Nanobody recognition of an HTH-like domain

The target was an HTH-like domain-containing protein from Pseudomonadota.

Target sequence: MAITTTLASIGEALEKSPRNGYVAELHLQVIKHHNALQNVTGKEFCEGLGIGTSFGTEFAKMKKIAPRLIQAGLDVDKL

Starting nanobody, numbered sequentially rather than by an antibody scheme: QVQLVESGGGSAQPGGSLRLSCAVSGSTINIAGVGWFRQAPGKQRELVARIYGLLGATNYADSVKGRFTISRDNGWNTVYLQSNSLKPEDSAVYYCNVLRLDVERKTKEDYWGQGTQVTVSS

Co-folded model of the target and the binder:
Amino acid sequence: MAITTTLASIGEALEKSPRNGYVAELHLQVIKHHNALQNVTGKEFCEGLGIGTSFGTEFAKMKKIAPRLIQAGLDVDKL
Amino acid sequence: QVQLVESGGGSAQPGGSLRLSCAVSGSTINIAGVGWFRQAPGKQRELVARIYGLLGATNYADSVKGRFTISRDNGWNTVYLQSNSLKPEDSAVYYCNVLRLDVERKTKEDYWGQGTQVTVSS
Repeated sequence: MAITTTLASIGEALEKSPRNGYVAELHLQVIKHHNALQNVTGKEFCEGLGIGTSFGTEFAKMKKIAPRLIQAGLDVDKL
Repeated sequence: QVQLVESGGGSAQPGGSLRLSCAVSGSTINIAGVGWFRQAPGKQRELVARIYGLLGATNYADSVKGRFTISRDNGWNTVYLQSNSLKPEDSAVYYCNVLRLDVERKTKEDYWGQGTQVTVSS
């Protein structure tokens, strides 16, 4: 899946999420799409979504933990 | 904080075209996307198209794919909706929308223009 398609999917999920829950959704979306985001830097991700660069550390954390969550049974298709 | 002015609405024949414009002024900090919604009488407002972020990823409603194209000039100053192959079902008030996401403050805000009428004769 091309990065622009992945970013559009994430943007739509944030748009549809509740006002007070969209940041949690952002974390989940990075976990969900971690394979497609594997070679994407935090700066590229944040600029691509238009959310500023302050999420870069959290982006890296969510990508780092995703494989272990999946190994433990998380089904990313249900996110 | 953000001001939106739509233009380009009007009447068209079936099969015709209109180009809508949205002038965006004020602060563009943390704009995650700019797009177009529409609302016909008696119906809920629905997303038509949106551009997300600096890479310009786009999303379209199924009902307009292949017929409508969202675009922008450099930055967020003007966002366009080129609406081709118009049908009577496209008749609606079209609204420009700015989505601002300030992740540090955890705020999510929508800004709306006043709308521009599109009428496609039946």

All structures and binding effects described here were computed, not measured.

The first variant carried Leu54Ala in CDR2. Leu54 had packed against target Glu47 and shared a backbone hydrogen bond with it. Predicted binding was essentially unchanged, and the starting design remained the current lead. Alanine kept that bond and added another to the target's Gly48 backbone, suggesting that the main chain mattered more than the leucine side chain.

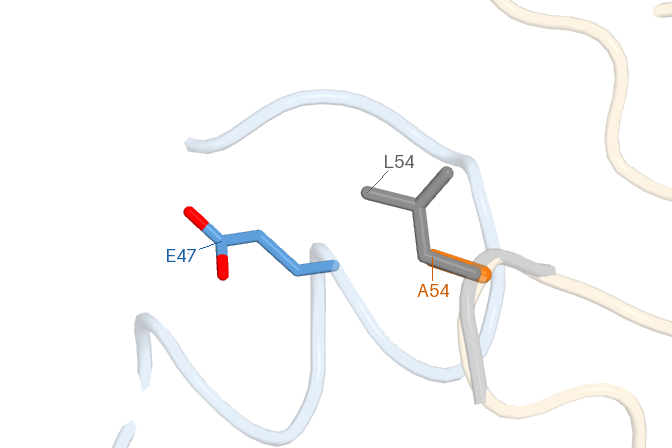
Leu54Ala beside target Glu47, with the old side chain gray, the new one orange and target residues blue. Here and below, any dashes link polar atoms that lie close in one sampled model; some don't hold up in repeat predictions, and the text doesn't count them.

Asp102Met + Thr107Phe changed two CDR3 residues whose backbones hydrogen-bonded to target Tyr22. The variant came out far behind in the prediction. No reliable binding arrangement emerged. Two larger, hydrophobic side chains may have disturbed the loop's shape, but their effects could not be separated.

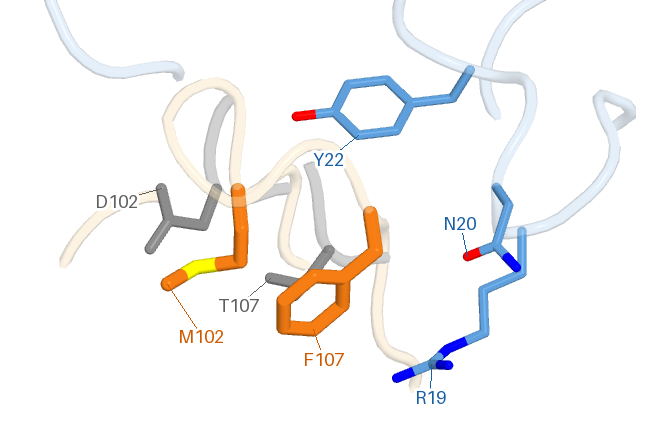
Asp102Met + Thr107Phe with target Arg19, Asn20 and Tyr22.

Leu101Lys + Lys106Arg also lay in CDR3, where Leu101 sat against target Leu14, Tyr22 and Ile51, and Lys106 against target Val23. Predicted binding was much weaker, and the model could not place the nanobody with confidence. Putting a charge into a hydrophobic patch was a plausible cause, although the arginine may have contributed.

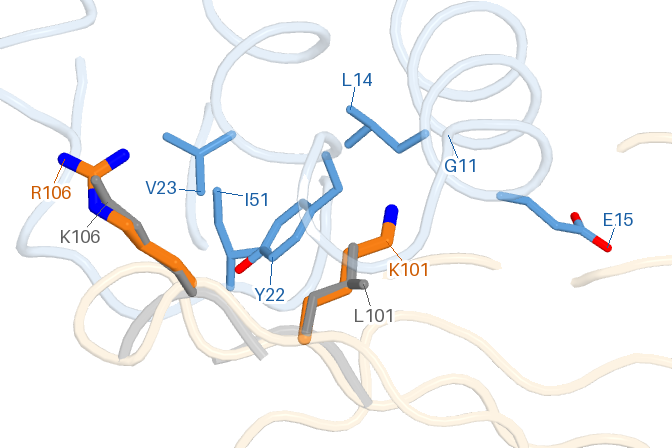
Leu101Lys + Lys106Arg near target Leu14, Tyr22, Val23 and Ile51.

Lys106Glu + Asp110Phe replaced the lysine on target Val23 and a CDR3 aspartate with no consistent target contact. This variant came out ahead in the prediction and became the current lead. Glu106 still rested on Val23, while Phe110 packed against target Glu15. Added packing, or removal of a negative charge near Glu15, may have helped, but neither mutation was tested alone.

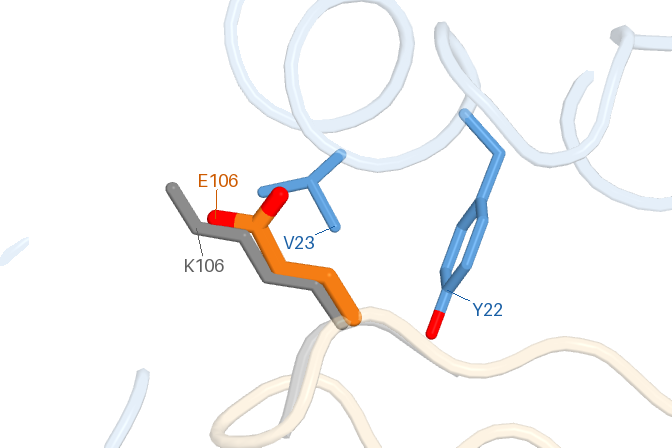
Lys106Glu with target Tyr22 and Val23.

In CDR1, Ala32Thr altered a residue that only grazed target Leu49 and Gly50. Predicted binding was stronger, and the mutation was carried forward. Threonine packed against Gly50 and hydrogen-bonded to its backbone. Because glycine leaves its main chain accessible, a short side chain bearing a hydroxyl probably suited this loop.

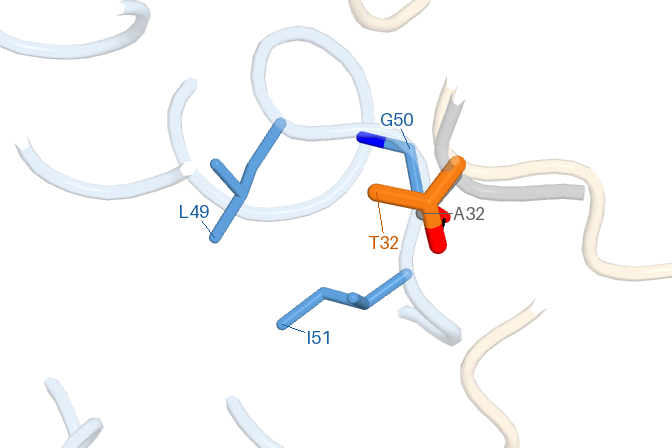
Ala32Thr with target Leu49, Gly50 and Ile51.

Leu54Lys returned to the leucine that packed on target Glu47 and bonded to its backbone. The variant came out ahead in the prediction, and Lys54 joined the current lead. Lysine preserved both interactions and added a salt bridge to Glu47. Since alanine had made no difference here, the complementary charge was the likely benefit.

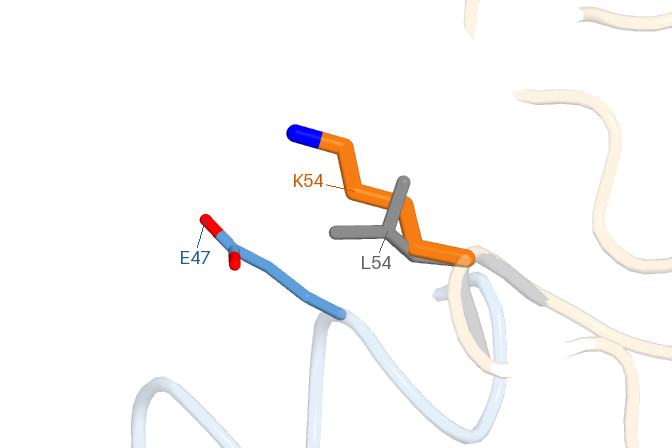
Leu54Lys beside target Glu47.

Val103Ile + Glu106Asp made two conservative changes in CDR3. Val103 had nestled among target Val23, Leu26 and Ile51, and Glu106 had touched Val23. Predicted binding was far weaker. Ile103 contacted target Tyr22 and Ile51 but not Val23 or Leu26, while Asp106 gained a hydrogen bond to the Val23 backbone. Elsewhere, the nanobody's Glu104, Thr107 and Lys108 each lost a contact, suggesting that one or both mutations had shifted a closely fitted loop.

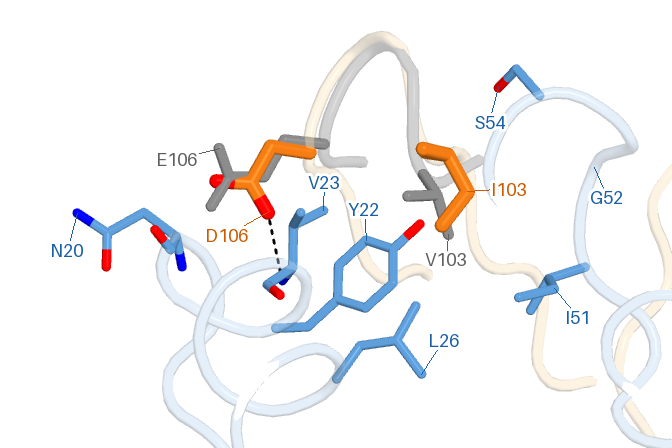
Val103Ile + Glu106Asp near target Tyr22, Val23, Leu26 and Ile51.

Lys108Gln changed a CDR3 lysine that hydrogen-bonded to the backbones of target Leu14, Glu15 and Ser17 and packed on Glu15, Arg19 and Tyr22. It fell well behind the current lead in the prediction. Glutamine retained only the Leu14 bond of those three, although it still packed on Arg19 and Tyr22 and gained a backbone bond to Arg19. The nanobody's Lys54 also lost its salt bridge. Carbonyls at the end of a helix favor a positive group, which neutral glutamine presumably could not replace.

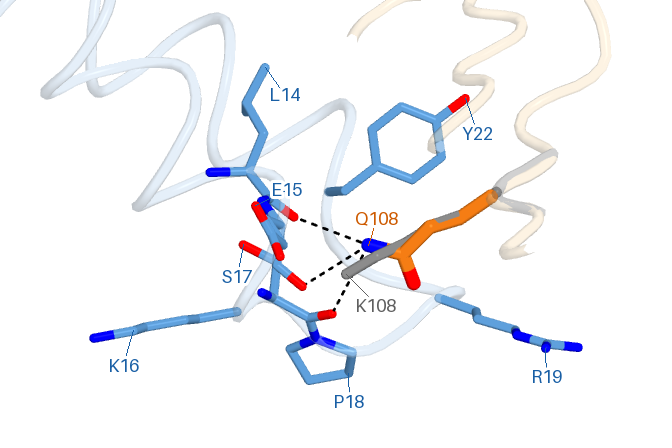
Lys108Gln with target Leu14, Glu15, Ser17, Arg19 and Tyr22.

Thr32Ala restored the original residue in place of the threonine that packed on and hydrogen-bonded to target Gly50. Predicted binding was weaker. Alanine again only brushed target Leu49 and Gly50, and the nanobody's Lys108 stopped packing on target Glu15. The reversal supported the idea that threonine's contacts were useful.

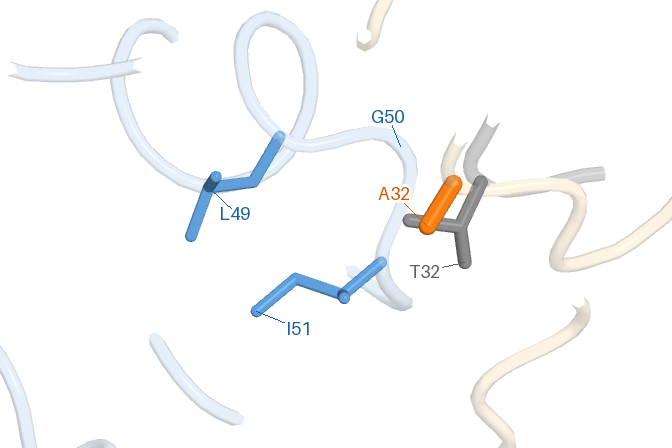
Thr32Ala with target Leu49, Gly50 and Ile51.

Tyr52Trp + Leu101Tyr enlarged two residues. Tyr52, in CDR2, had lain against target Ala8 and Gly11, hydrogen-bonding to Glu15 and the Glu12 backbone, while Leu101 had contacted target Leu14, Tyr22 and Ile51. In the prediction, the pair came out far behind. Trp52 packed on target Gly11, Leu14, Glu15 and Leu49 without either hydrogen bond, and Tyr101 lost Leu14. The nanobody's Asn59 lost its bond to Glu12, and its Leu99 and Lys108 no longer packed on Glu15. The larger rings, alone or together, may have crowded the fit along this helix.

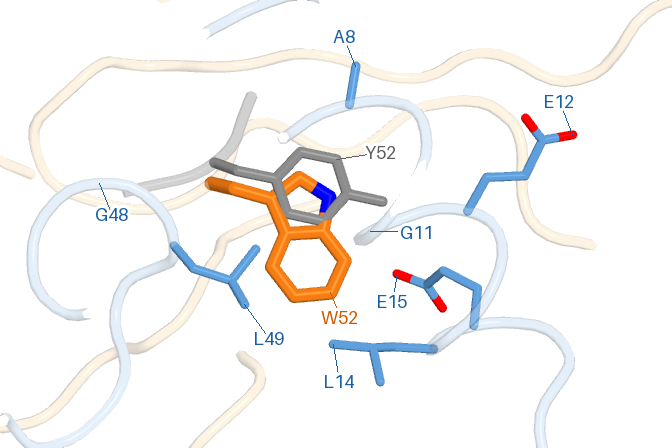
Tyr52Trp with target Ala8, Gly11, Glu12, Leu14, Glu15 and Leu49.

Thr32Ile + Val103Glu replaced the threonine bonded to target Gly50 and the valine among target Val23, Leu26 and Ile51. Predicted binding weakened sharply. Ile32 touched target Leu14 instead, and Glu103 gave up the hydrophobic contacts for a hydrogen bond to the target's Gly52 backbone. The nanobody's Lys54 also lost its bonds to target Glu47. Both the missing hydroxyl and the charge beside a nonpolar patch could have been responsible.

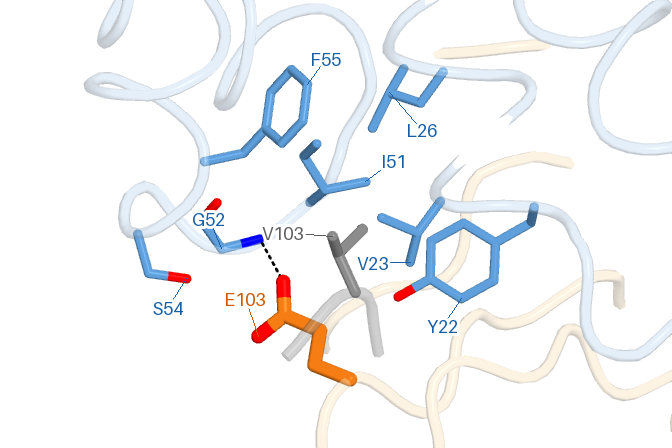
Val103Glu with target Val23, Leu26, Ile51 and Gly52.

Thr107Met changed a residue that engaged target Tyr22 through its backbone. The variant came out behind in the prediction. Methionine kept that hydrogen bond, and the nanobody's Val103 gained one to Tyr22, so the contacts did not explain the loss.

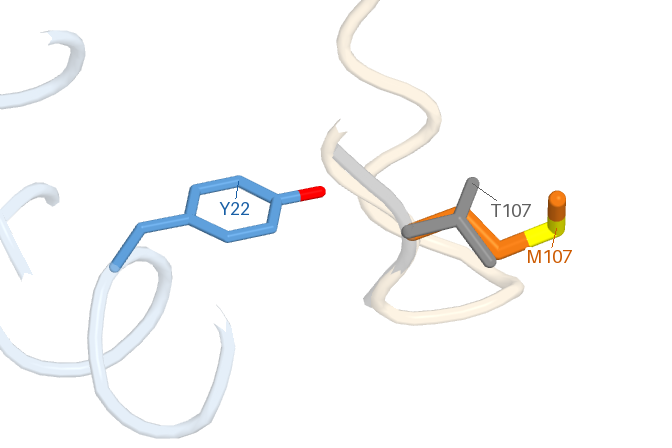
Thr107Met beside target Tyr22.

Glu104Lys reversed the charge of a CDR3 residue that touched and hydrogen-bonded to target Ser54. Predicted binding stayed about the same, and the current lead kept its glutamate. Lysine made only glancing contact with Ser54, suggesting that the original interaction contributed little.

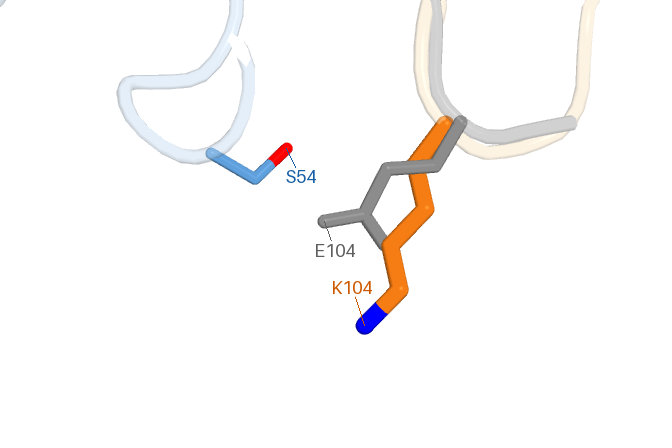
Glu104Lys beside target Ser54.

Tyr52Lys replaced the ring that lay on target Ala8 and Gly11 and hydrogen-bonded to Glu12 and Glu15. Much weaker binding was predicted, with no dependable model of the complex. Despite the nearby glutamates, a flexible, charged chain apparently could not replace a flat ring and its hydroxyl against the small residues of this helix.

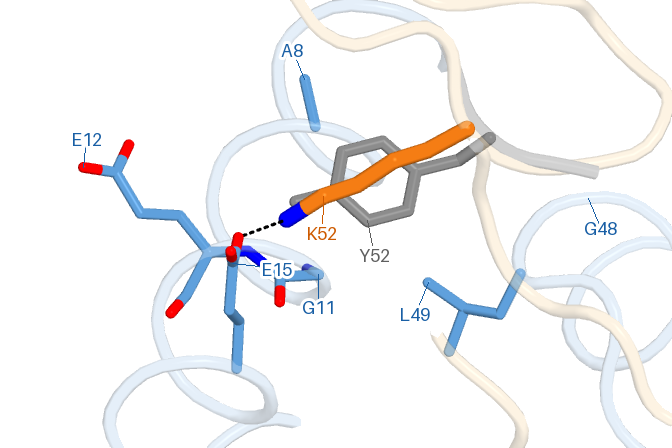
Tyr52Lys with target Ala8, Gly11, Glu12 and Glu15.

Asp102Asn removed the charge from a residue whose backbone bonded to target Tyr22. The variant came out level in the prediction and was not carried forward. Asparagine, similar in size and shape, kept the bond, so the charge seemed dispensable.

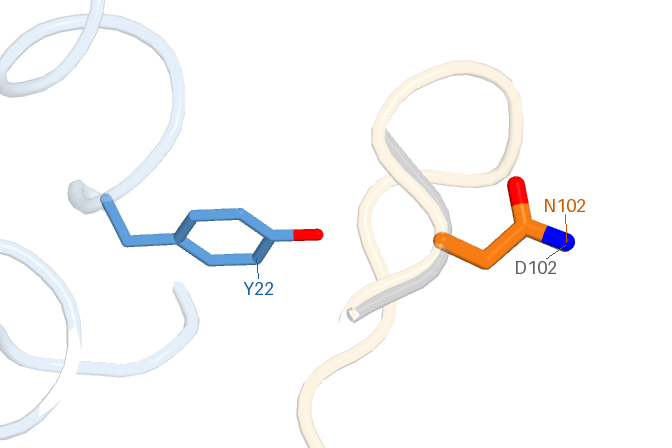
Asp102Asn beside target Tyr22.

Asn30Asp altered a CDR1 residue that lay just within reach of target Gly50. Predicted binding hardly changed, and the current lead was retained. Aspartate made no persistent target contact, consistent with a position at the margin of the interface.

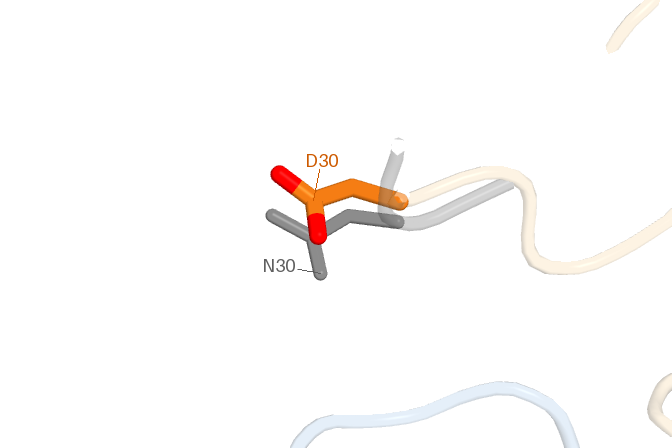
Asn30Asp, with no target residue close enough to be drawn.

The best design overall carried Ala32Thr + Leu54Lys + Lys106Glu + Asp110Phe. Its interface was modelled with confidence, and its predicted binding was much stronger than that of the starting nanobody.

Final sequence: QVQLVESGGGSAQPGGSLRLSCAVSGSTINITGVGWFRQAPGKQRELVARIYGKLGATNYADSVKGRFTISRDNGWNTVYLQSNSLKPEDSAVYYCNVLRLDVERETKEFYWGQGTQVTVSS

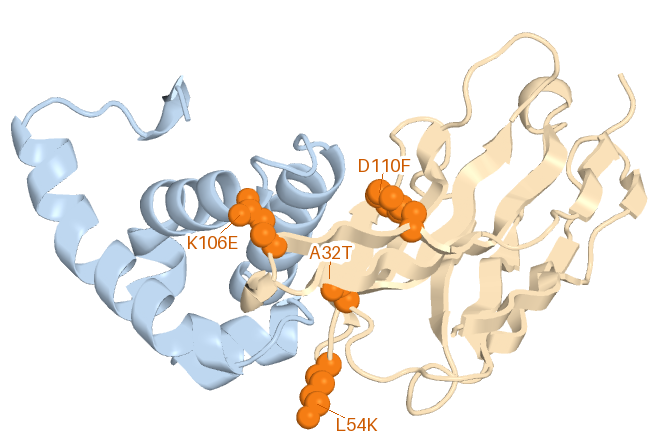
The final complex, with the target pale blue, the nanobody pale orange and the side chains that differ from the start as orange spheres.

For this target, the predictions favored two anchors in the nanobody: Tyr52, with its ring and hydroxyl against the helix spanning target Ala8 to Glu15, and Lys108, offering a positive charge to the backbone at that helix's end. Around them, the nanobody's Arg50 paired with target Glu15 and its Asn59 bonded to target Glu12, although neither was varied. The patch formed by target Leu14, Tyr22, Val23, Leu26 and Ile51 appeared to suit the compact aliphatic side chains of Leu101 and Val103. Larger or charged replacements fared poorly there, though always alongside another mutation.

The predictions also favored a small hydrogen-bonding residue at nanobody position 32 for target Gly50, a positive charge at 54 for target Glu47, and Glu106 with Phe110 as a pair. Nanobody positions 30, 102 and 104 tolerated the single polar substitutions tried. The predictions argued against replacing either anchor, putting a larger hydrophobic residue at 107, or exchanging close nonpolar packing for isolated new hydrogen bonds.